User: The target is an HTH cro/C1-type domain-containing protein from Gammaproteobacteria.

Target sequence: MKGFFPVQCTTTLHKIGLLVKEARLRLSIRQVDLAEQADISLRAVRHIEAGNAEGVSLRDFMMALFTLGITDRVFQSLNEDPAFTSRFLDTAGDKRVRLPKSRSEDF

Starting nanobody, numbered sequentially along the chain: QVQLQESGGGLVQAGGSLRLSCAASGSIVSSLAMGWYRQAPGKQRELVAVIVQNLIKYADSVKGRFTISRDNAKNTVYLQMDSLRPEDTAVYYCNAIDPGGGFPEYWGQGTQVTVSS

The two are predicted to dock like this:
């Protein structure tokens, strides 16, 4: 039996799809233009904008967001936690990553 | 918050070139998409070119003749216009757009480009 995609997930993808469509229209570009520039298929663009992105690869999904300059808008919570941002920057800037001695996970 | 100042317009003969500049100032400039629109007398304003992240889009009427570029260090966008034609005569407007819709669209005052035959 094929797995079902939860309604909450469908609703979230639909909201992201609207944001993608609105951003594209604000930039005065067509879906074919986005597909070409993001290096993804026109079908993937159409699925993303319609909220039918369940089967779109994460790579293609991220390329659409990045090309439109809205990645941070969609994942705003990643930028709203200063403690996470600080930990990420420490890790990215120093390749000798060390976990806090008394804490082994966050989130 | 964002202020846009166009420069570089003027009178030029057909076949000639002009370079427009749009200097942007303000607290959020680096996060905005920037572009050029134009409006000829009696016509609707139309897109000329837009640049955002990895995307550059030109109107079909200017492809191969115009080049948009951006210097993020100076917060300035340029429009190099080559092989100019009389139908390119218009007021050229710079704009800045937040693709995510969190900030309003910002517009410059415009600079006149006139191409004589």
């Amino acid at each position: 039996m094929k797995g079902f995609f939860p309604v909450q997930c469908t609703t979230t993808l639909h909201k992201i799809g609207l944001l993608v469509k609105e951003a594209r229209l604000r930039l005065s570009i067509r879906q074919v233009d986005l597909a070409e520039q993001a290096d993804i298929s026109l079908r993937a663009v159409r699925h993303i904008e319609a909220g039918n992105a369940e089967g779109v690869s994460l790579r293609d999904f991220m390329m659409a967001l990045f090309t439109l300059g809205i990645t941070d808008r969609v994942f705003q919570s990643l930028n709203e936690d200063p403690a996470f941002t600080s930990r990420f920057l420490d890790t990215a800037g120093d390749k000798r990553v060390r976990l806090p001695k008394s804490r082994s996970e966050d989130f | 918050q964002v202020q846009l100042q166009e420069s570089g317009g003027g009178l030029v003969q057909a076949g000639g070139s002009l370079r427009l500049s749009c200097a942007a100032s303000g607290s959020i400039v680096s996060s905005l998409a920037m572009g050029w629109y134009r409006q000829a007398p009696g016509k609707q304003r139309e897109l000329v070119a837009v640049i955002v992240q990895n995307l550059i889009k030109y109107a079909d009427s200017v492809k191969g003749r115009f080049t948009i570029s951006r210097d993020n260090a100076k917060n300035t966008v340029y429009l190099q216009m080559d092989s100019l034609r009389p139908e390119d005569t218009a007021v050229y407007y710079c704009n800045a757009i937040d693709p995510g819709g969190g900030f309003p669209e910002y517009w410059g005052q415009g600079t006149q480009v006139t191409v004589s035959s």

Advisor: All structures and outcomes here are computed predictions, with no lab measurement behind them.

User: The binder's N54, in CDR2, only grazes target Q37 and F66. Is N to G at position 54 predicted to favour binding?

Advisor: It is predicted to be neutral, so the starting design remains the reference. G54 makes no lasting contact with the target, which suggests that the asparagine contributes little in this design.

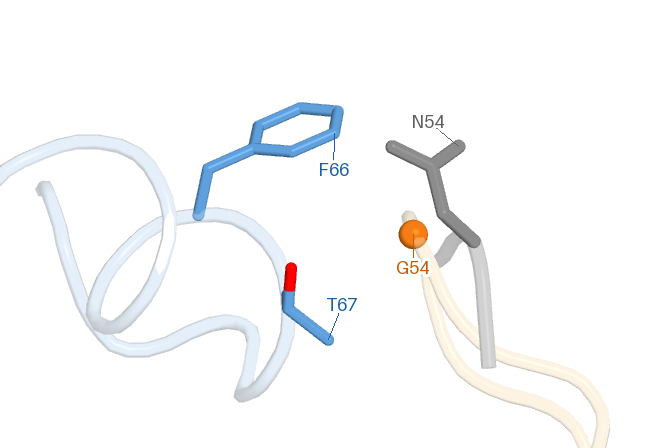
N to G at position 54 beside target F66 and T67, with the old side chain gray, the new one orange and the target's residues blue. Each close-up shows one of several predicted models, with close polar atoms joined by dashes; the text goes by what most predictions agree on, which may be fewer bonds.

User: Take N to Y at position 54 together with P to L at position 99. The binder's P99, in CDR3, rests against target A23 and L27, and its backbone hydrogen-bonds to R26. Is this variant predicted to be less sticky?

Advisor: No, about equally sticky, and neither change is kept. Y54 leans on target F66, while L99 still meets A23 and L27 but now bonds through its backbone to R73. The binder's G100 loses its own bond to R73, and its F103 gains contact with target E22 and A23 and a backbone bond to R26. CDR3 seems to exchange one set of contacts for a comparable one.

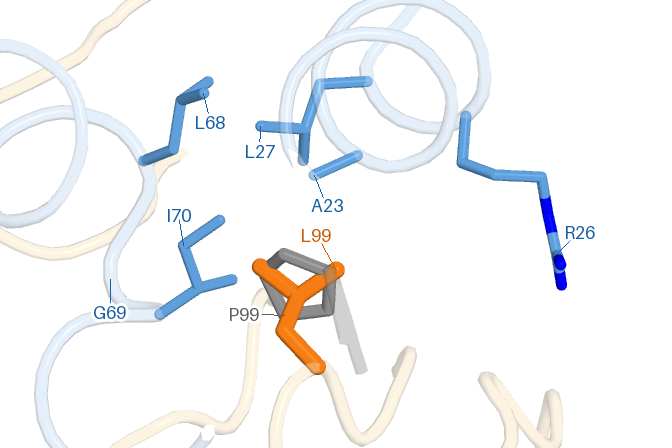
P to L at position 99, with target A23, R26, L27, L68, G69 and I70.

User: What's the verdict on D to N at position 98? The binder's D98 just brushes target R26.

Advisor: Unfavourable, with weaker predicted binding. The variant has no reliable placement on the target. Asparagine is similar in shape but uncharged, so the negative charge may help to organise CDR3 or to complement the nearby arginine.

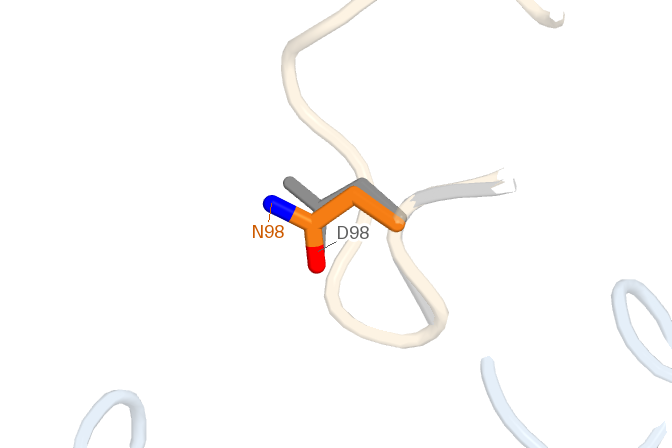
D to N at position 98, laid onto the reference's pose, with no target residue near enough to draw.

User: Is P to G at position 99 with G to I at position 100 favourable? The binder's P99 sits against target A23, L27 and R26, and the backbone of G100 hydrogen-bonds to target R73.

Advisor: No, predicted binding is far weaker, and the binding arrangement becomes uncertain. Removing a rigid proline and putting a branched side chain in place of glycine could each reshape the loop, but their effects can't be separated here.

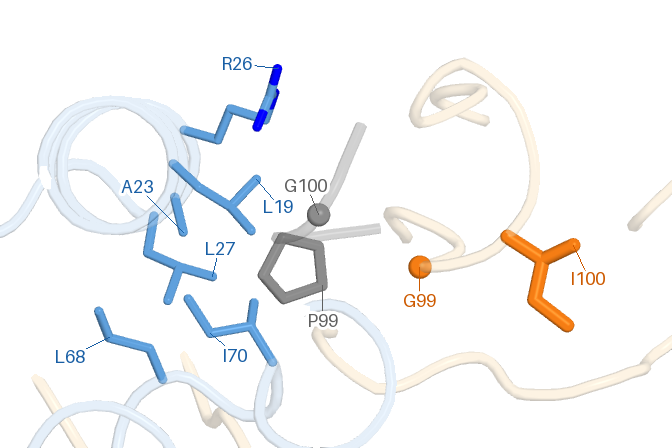
P to G at position 99 and G to I at position 100, laid onto the reference's pose, with target L19, A23, R26, L27, L68 and I70.

User: With only N to Y at position 54, where the asparagine skims target Q37 and F66, does the binder become less sticky?

Advisor: No, it is predicted to be equally sticky. The tyrosine again settles against F66, but this aromatic contact brings no evident gain. That also suggests the leucine at position 99 was roughly neutral in the earlier pair.

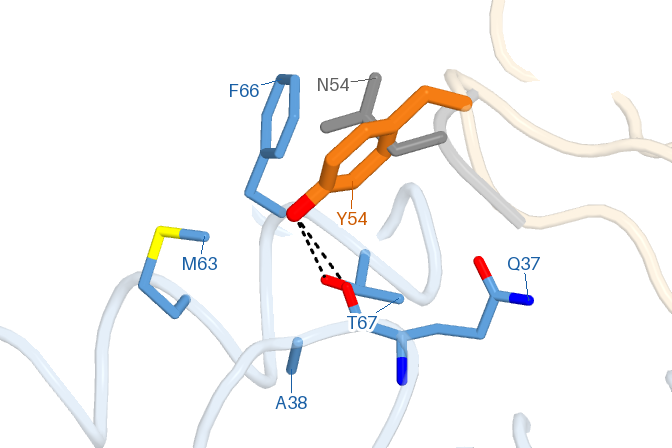
N to Y at position 54, with target Q37, A38, M63, F66 and T67.

User: What's the verdict on G to D at position 101? The binder's G101 lies at the fringe of target R26 and R73.

Advisor: Unfavourable: modelled binding weakens, and no clear pose emerges. An acid might seem to suit those arginines, but the loop may depend on glycine's small size or backbone freedom.

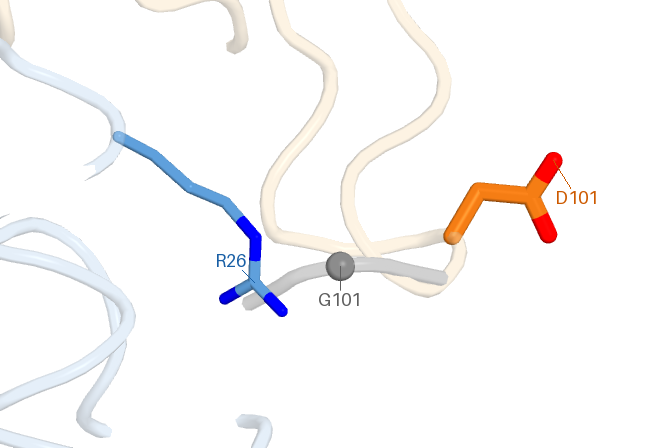
G to D at position 101, laid onto the reference's pose, near target R26.

User: The binder's V52, in CDR2, lies against L27 on a target helix. Is V to R at position 52 favourable?

Advisor: It is predicted to be neither favourable nor harmful. R52 contacts G69, in a target loop, instead of L27. The long, flexible side chain apparently finds room by reaching elsewhere.

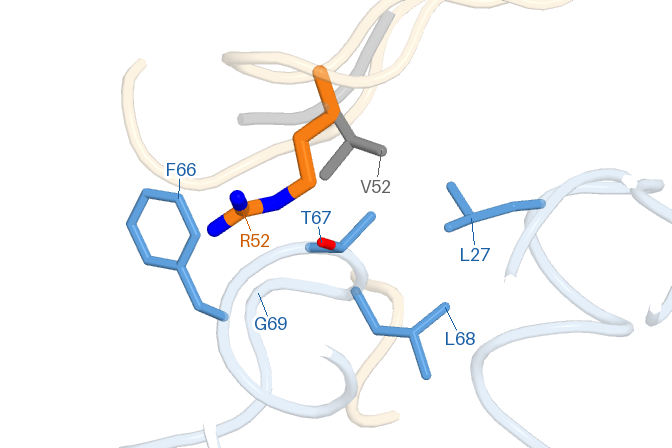
V to R at position 52, with target L27, F66, T67, L68 and G69.

User: The backbone of the binder's I56, also in CDR2, hydrogen-bonds to target Q37. Does I to H at position 56 make the binder less sticky?

Advisor: No, predicted stickiness is about the same. H56 keeps the bond, probably because a main-chain interaction asks little of the side chain.

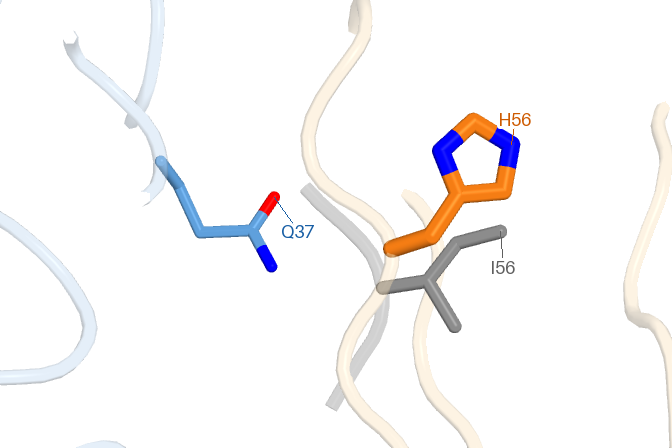
I to H at position 56, beside target Q37.

User: What's the verdict on D to G at position 98, where the aspartate has only that faint contact with target R26?

Advisor: Strongly unfavourable, with much weaker predicted binding and no dependable pose. Direct contacts don't explain so large an effect. Glycine removes the charge, as asparagine does, and may also loosen the loop.

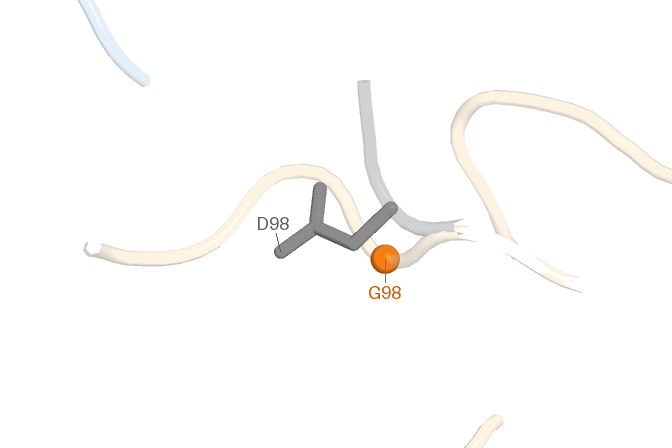
D to G at position 98, with no target residue near enough to draw.

User: The binder's I97, in CDR3, presses against target R26. Is I to E at position 97 favourable?

Advisor: No, it is predicted to be unfavourable, and the complex is poorly defined. Glutamate could in principle pair with arginine, but this position may be better served by a nonpolar group lying along the arginine's hydrocarbon stem.

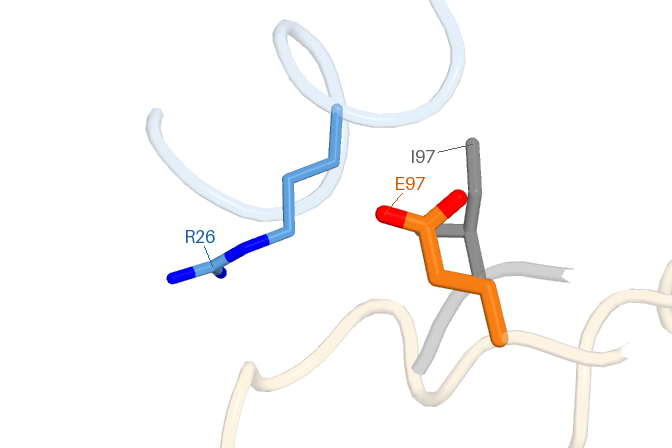
I to E at position 97, beside target R26.

User: The binder's A33, in CDR1, lightly touches target L27. With A to F at position 33, is the binder less sticky?

Advisor: Yes, less sticky in the prediction, with no well-defined docking. Although leucine is a natural partner for an aromatic ring, there is probably too little room here for one.

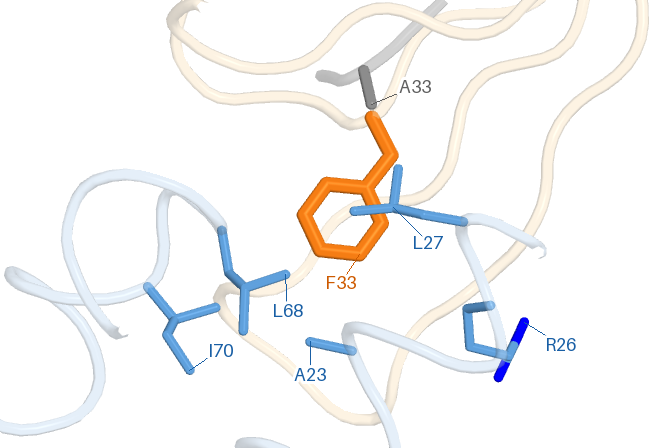
A to F at position 33, with target A23, R26, L27, L68 and I70.

User: What's the verdict on G to K at position 100, the binder residue whose backbone bonds to target R73?

Advisor: Very unfavourable. Predicted binding drops sharply, and the binder's placement is unresolved. Both variants that replace G100 fare poorly, so a side chain may crowd the interface or distort the loop. Lysine could also be repelled by target R26 and R73.

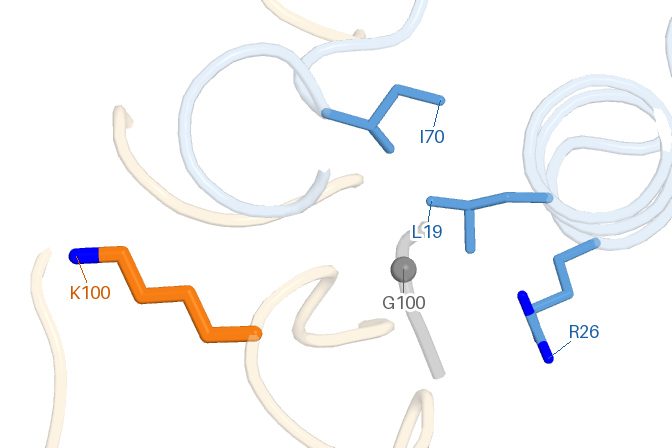
G to K at position 100, laid onto the reference's pose, with target L19, R26 and I70.

User: Is I to L at position 56 favourable, given that the isoleucine meets target Q37 through its backbone?

Advisor: It is predicted to be neutral. L56 preserves that hydrogen bond just as histidine does, supporting the idea that the backbone does the work here.

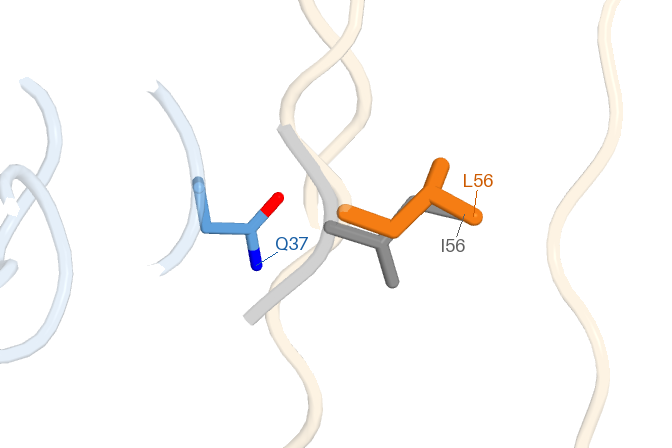
I to L at position 56, beside target Q37.

User: With G to R at position 101, where glycine grazes target R26 and R73, does the binder become less sticky?

Advisor: Yes, far less sticky by prediction, and no convincing pose is found. Since both charges are unfavourable here, losing glycine itself probably matters. Arginine's bulk and its positive charge near the target's arginines may add to the cost.

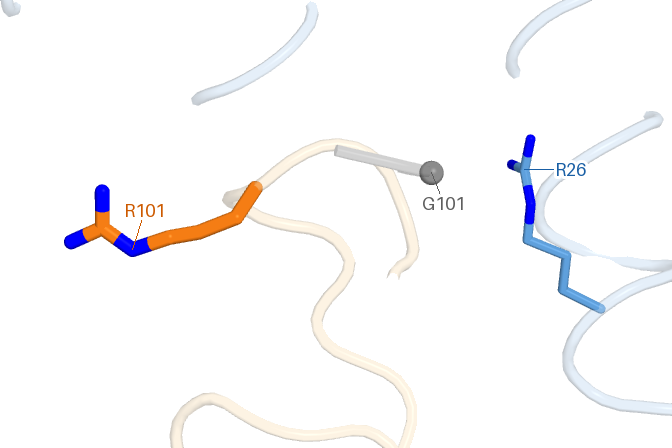
G to R at position 101, laid onto the reference's pose, near target R26.

User: What's the verdict on K to N at position 57 with I to V at position 97? The binder's K57, in CDR2, touches target I29 and forms a salt bridge with D33, while sitting near the positively charged R30. Its I97 rests on target R26.

Advisor: Very favourable: predicted binding improves greatly, and this variant becomes the reference. N57 gives up the salt bridge but touches target I29, D33 and Q37, and V97 keeps the contact with R26. In the binder's framework, D60 gains a salt bridge with target R30, and Y37 nestles against target S28, its existing hydrogen-bond partner.

Removing the lysine may relieve repulsion from R30, while the smaller valine may allow a closer fit. Neither change is tested alone, so the gain belongs to the pair.

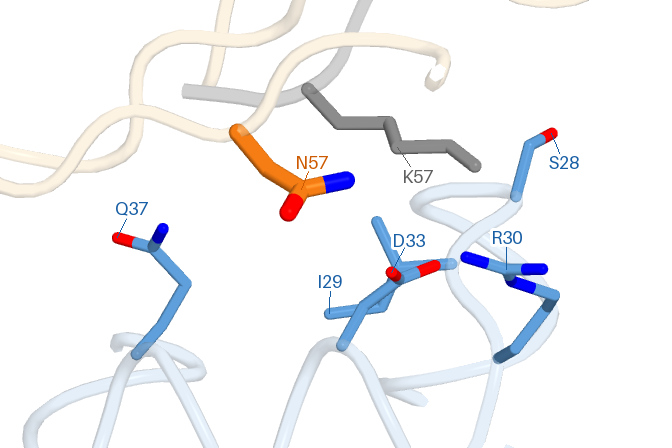
K to N at position 57, with target S28, I29, R30, D33 and Q37.

User: In this new reference, the binder's F103, in CDR3, has no consistent contact with the target. Is F to Q at position 103 favourable?

Advisor: It is predicted to be neutral, and is not kept. Q103 also makes no lasting contact, so the position seems to lie outside the interface in this design.

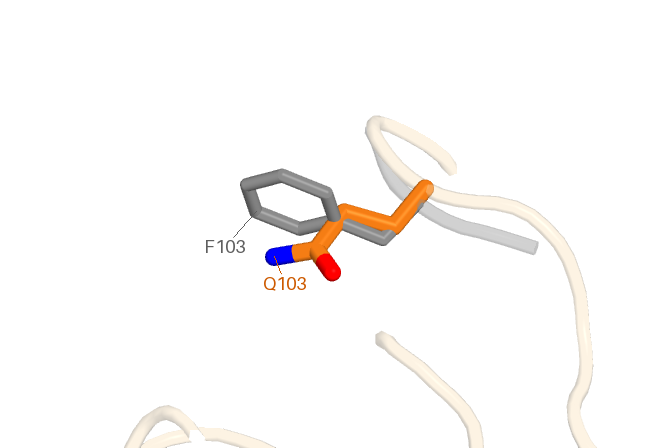
F to Q at position 103, with no target residue near enough to draw.

User: The binder's G102 only just reaches target R73. Does G to T at position 102 make it less sticky?

Advisor: No, equally sticky in the prediction, so the reference stands. T102 has the same marginal contact. Unlike positions 100 and 101, this part of CDR3 appears to have room for a side chain.

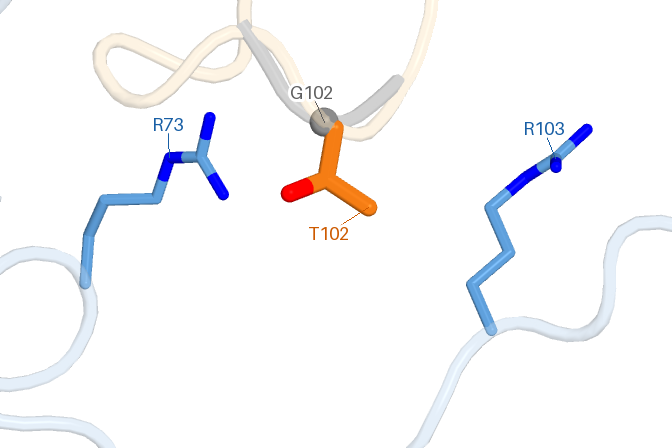
G to T at position 102, with the reference laid onto the variant's pose, near target R73 and R103.

User: What's the verdict on V to T at position 52? In the reference, the binder's V52 contacts target L27 and L68.

Advisor: Favourable: predicted binding improves, and the change is kept. T52 holds on to L27 but lets go of L68. Nearby, the binder's N54 now lies against target F66 and T67 and hydrogen-bonds to the backbone of F66. Threonine keeps valine's branched shape while adding a hydroxyl, which may help CDR2 settle closer to that helix. The benefit therefore looks indirect.

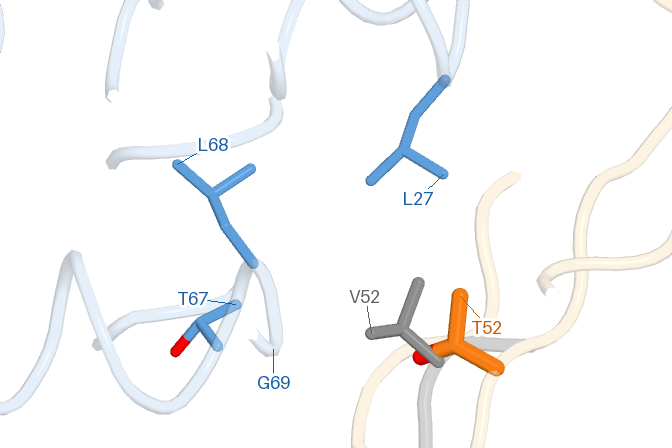
V to T at position 52, with target L27, T67, L68 and G69.

User: Which design is best overall, and what does this target want from a binder?

Advisor: The best carries V to T at position 52, K to N at position 57 and I to V at position 97. Its predicted binding is far better than the starting design's, though the modelled interface is only moderately certain.

Final sequence: QVQLQESGGGLVQAGGSLRLSCAASGSIVSSLAMGWYRQAPGKQRELVAVITQNLINYADSVKGRFTISRDNAKNTVYLQMDSLRPEDTAVYYCNAVDPGGGFPEYWGQGTQVTVSS

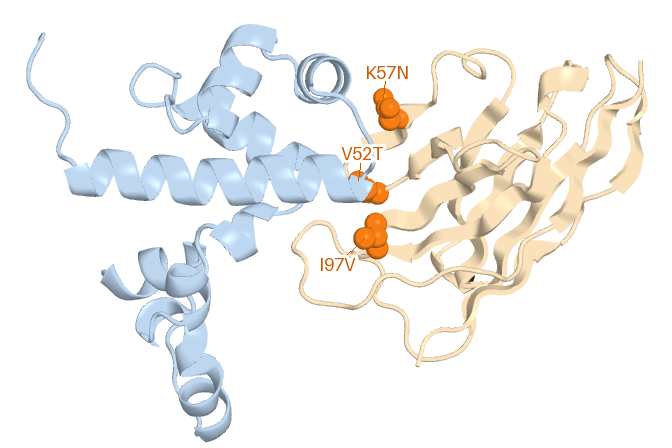
The whole final complex, with the target pale blue, the binder pale orange and the side chains that differ from the start as orange spheres.

The predictions favour a binder that closely follows the target's stretch from R26 to R30. In CDR3, a compact nonpolar V97 lies on target R26, P99 touches L27 and bonds through its backbone to R26, and the backbone of G100 bonds to R73. The framework contributes too, with Y37 and L47 meeting target S28 and the acidic D60 pairing with target R30, although the binder's K63 leaves a like charge near that arginine.

In CDR2, they favour small polar side chains: T52 at target L27, N54 at F66 and T67, and N57, tested only alongside V97, at I29 and D33. The binder's L55 rests on target Q37 and T67, while position 56 bonds to Q37 through its backbone and accepts varied side chains. The binder's positions 102 and 103 also tolerate the changes tried.

The predictions argue against bulk at binder position 33, an acid at 97, losing the aspartate at 98, and replacing the glycines at 100 and 101, especially with positive residues facing the target's arginines.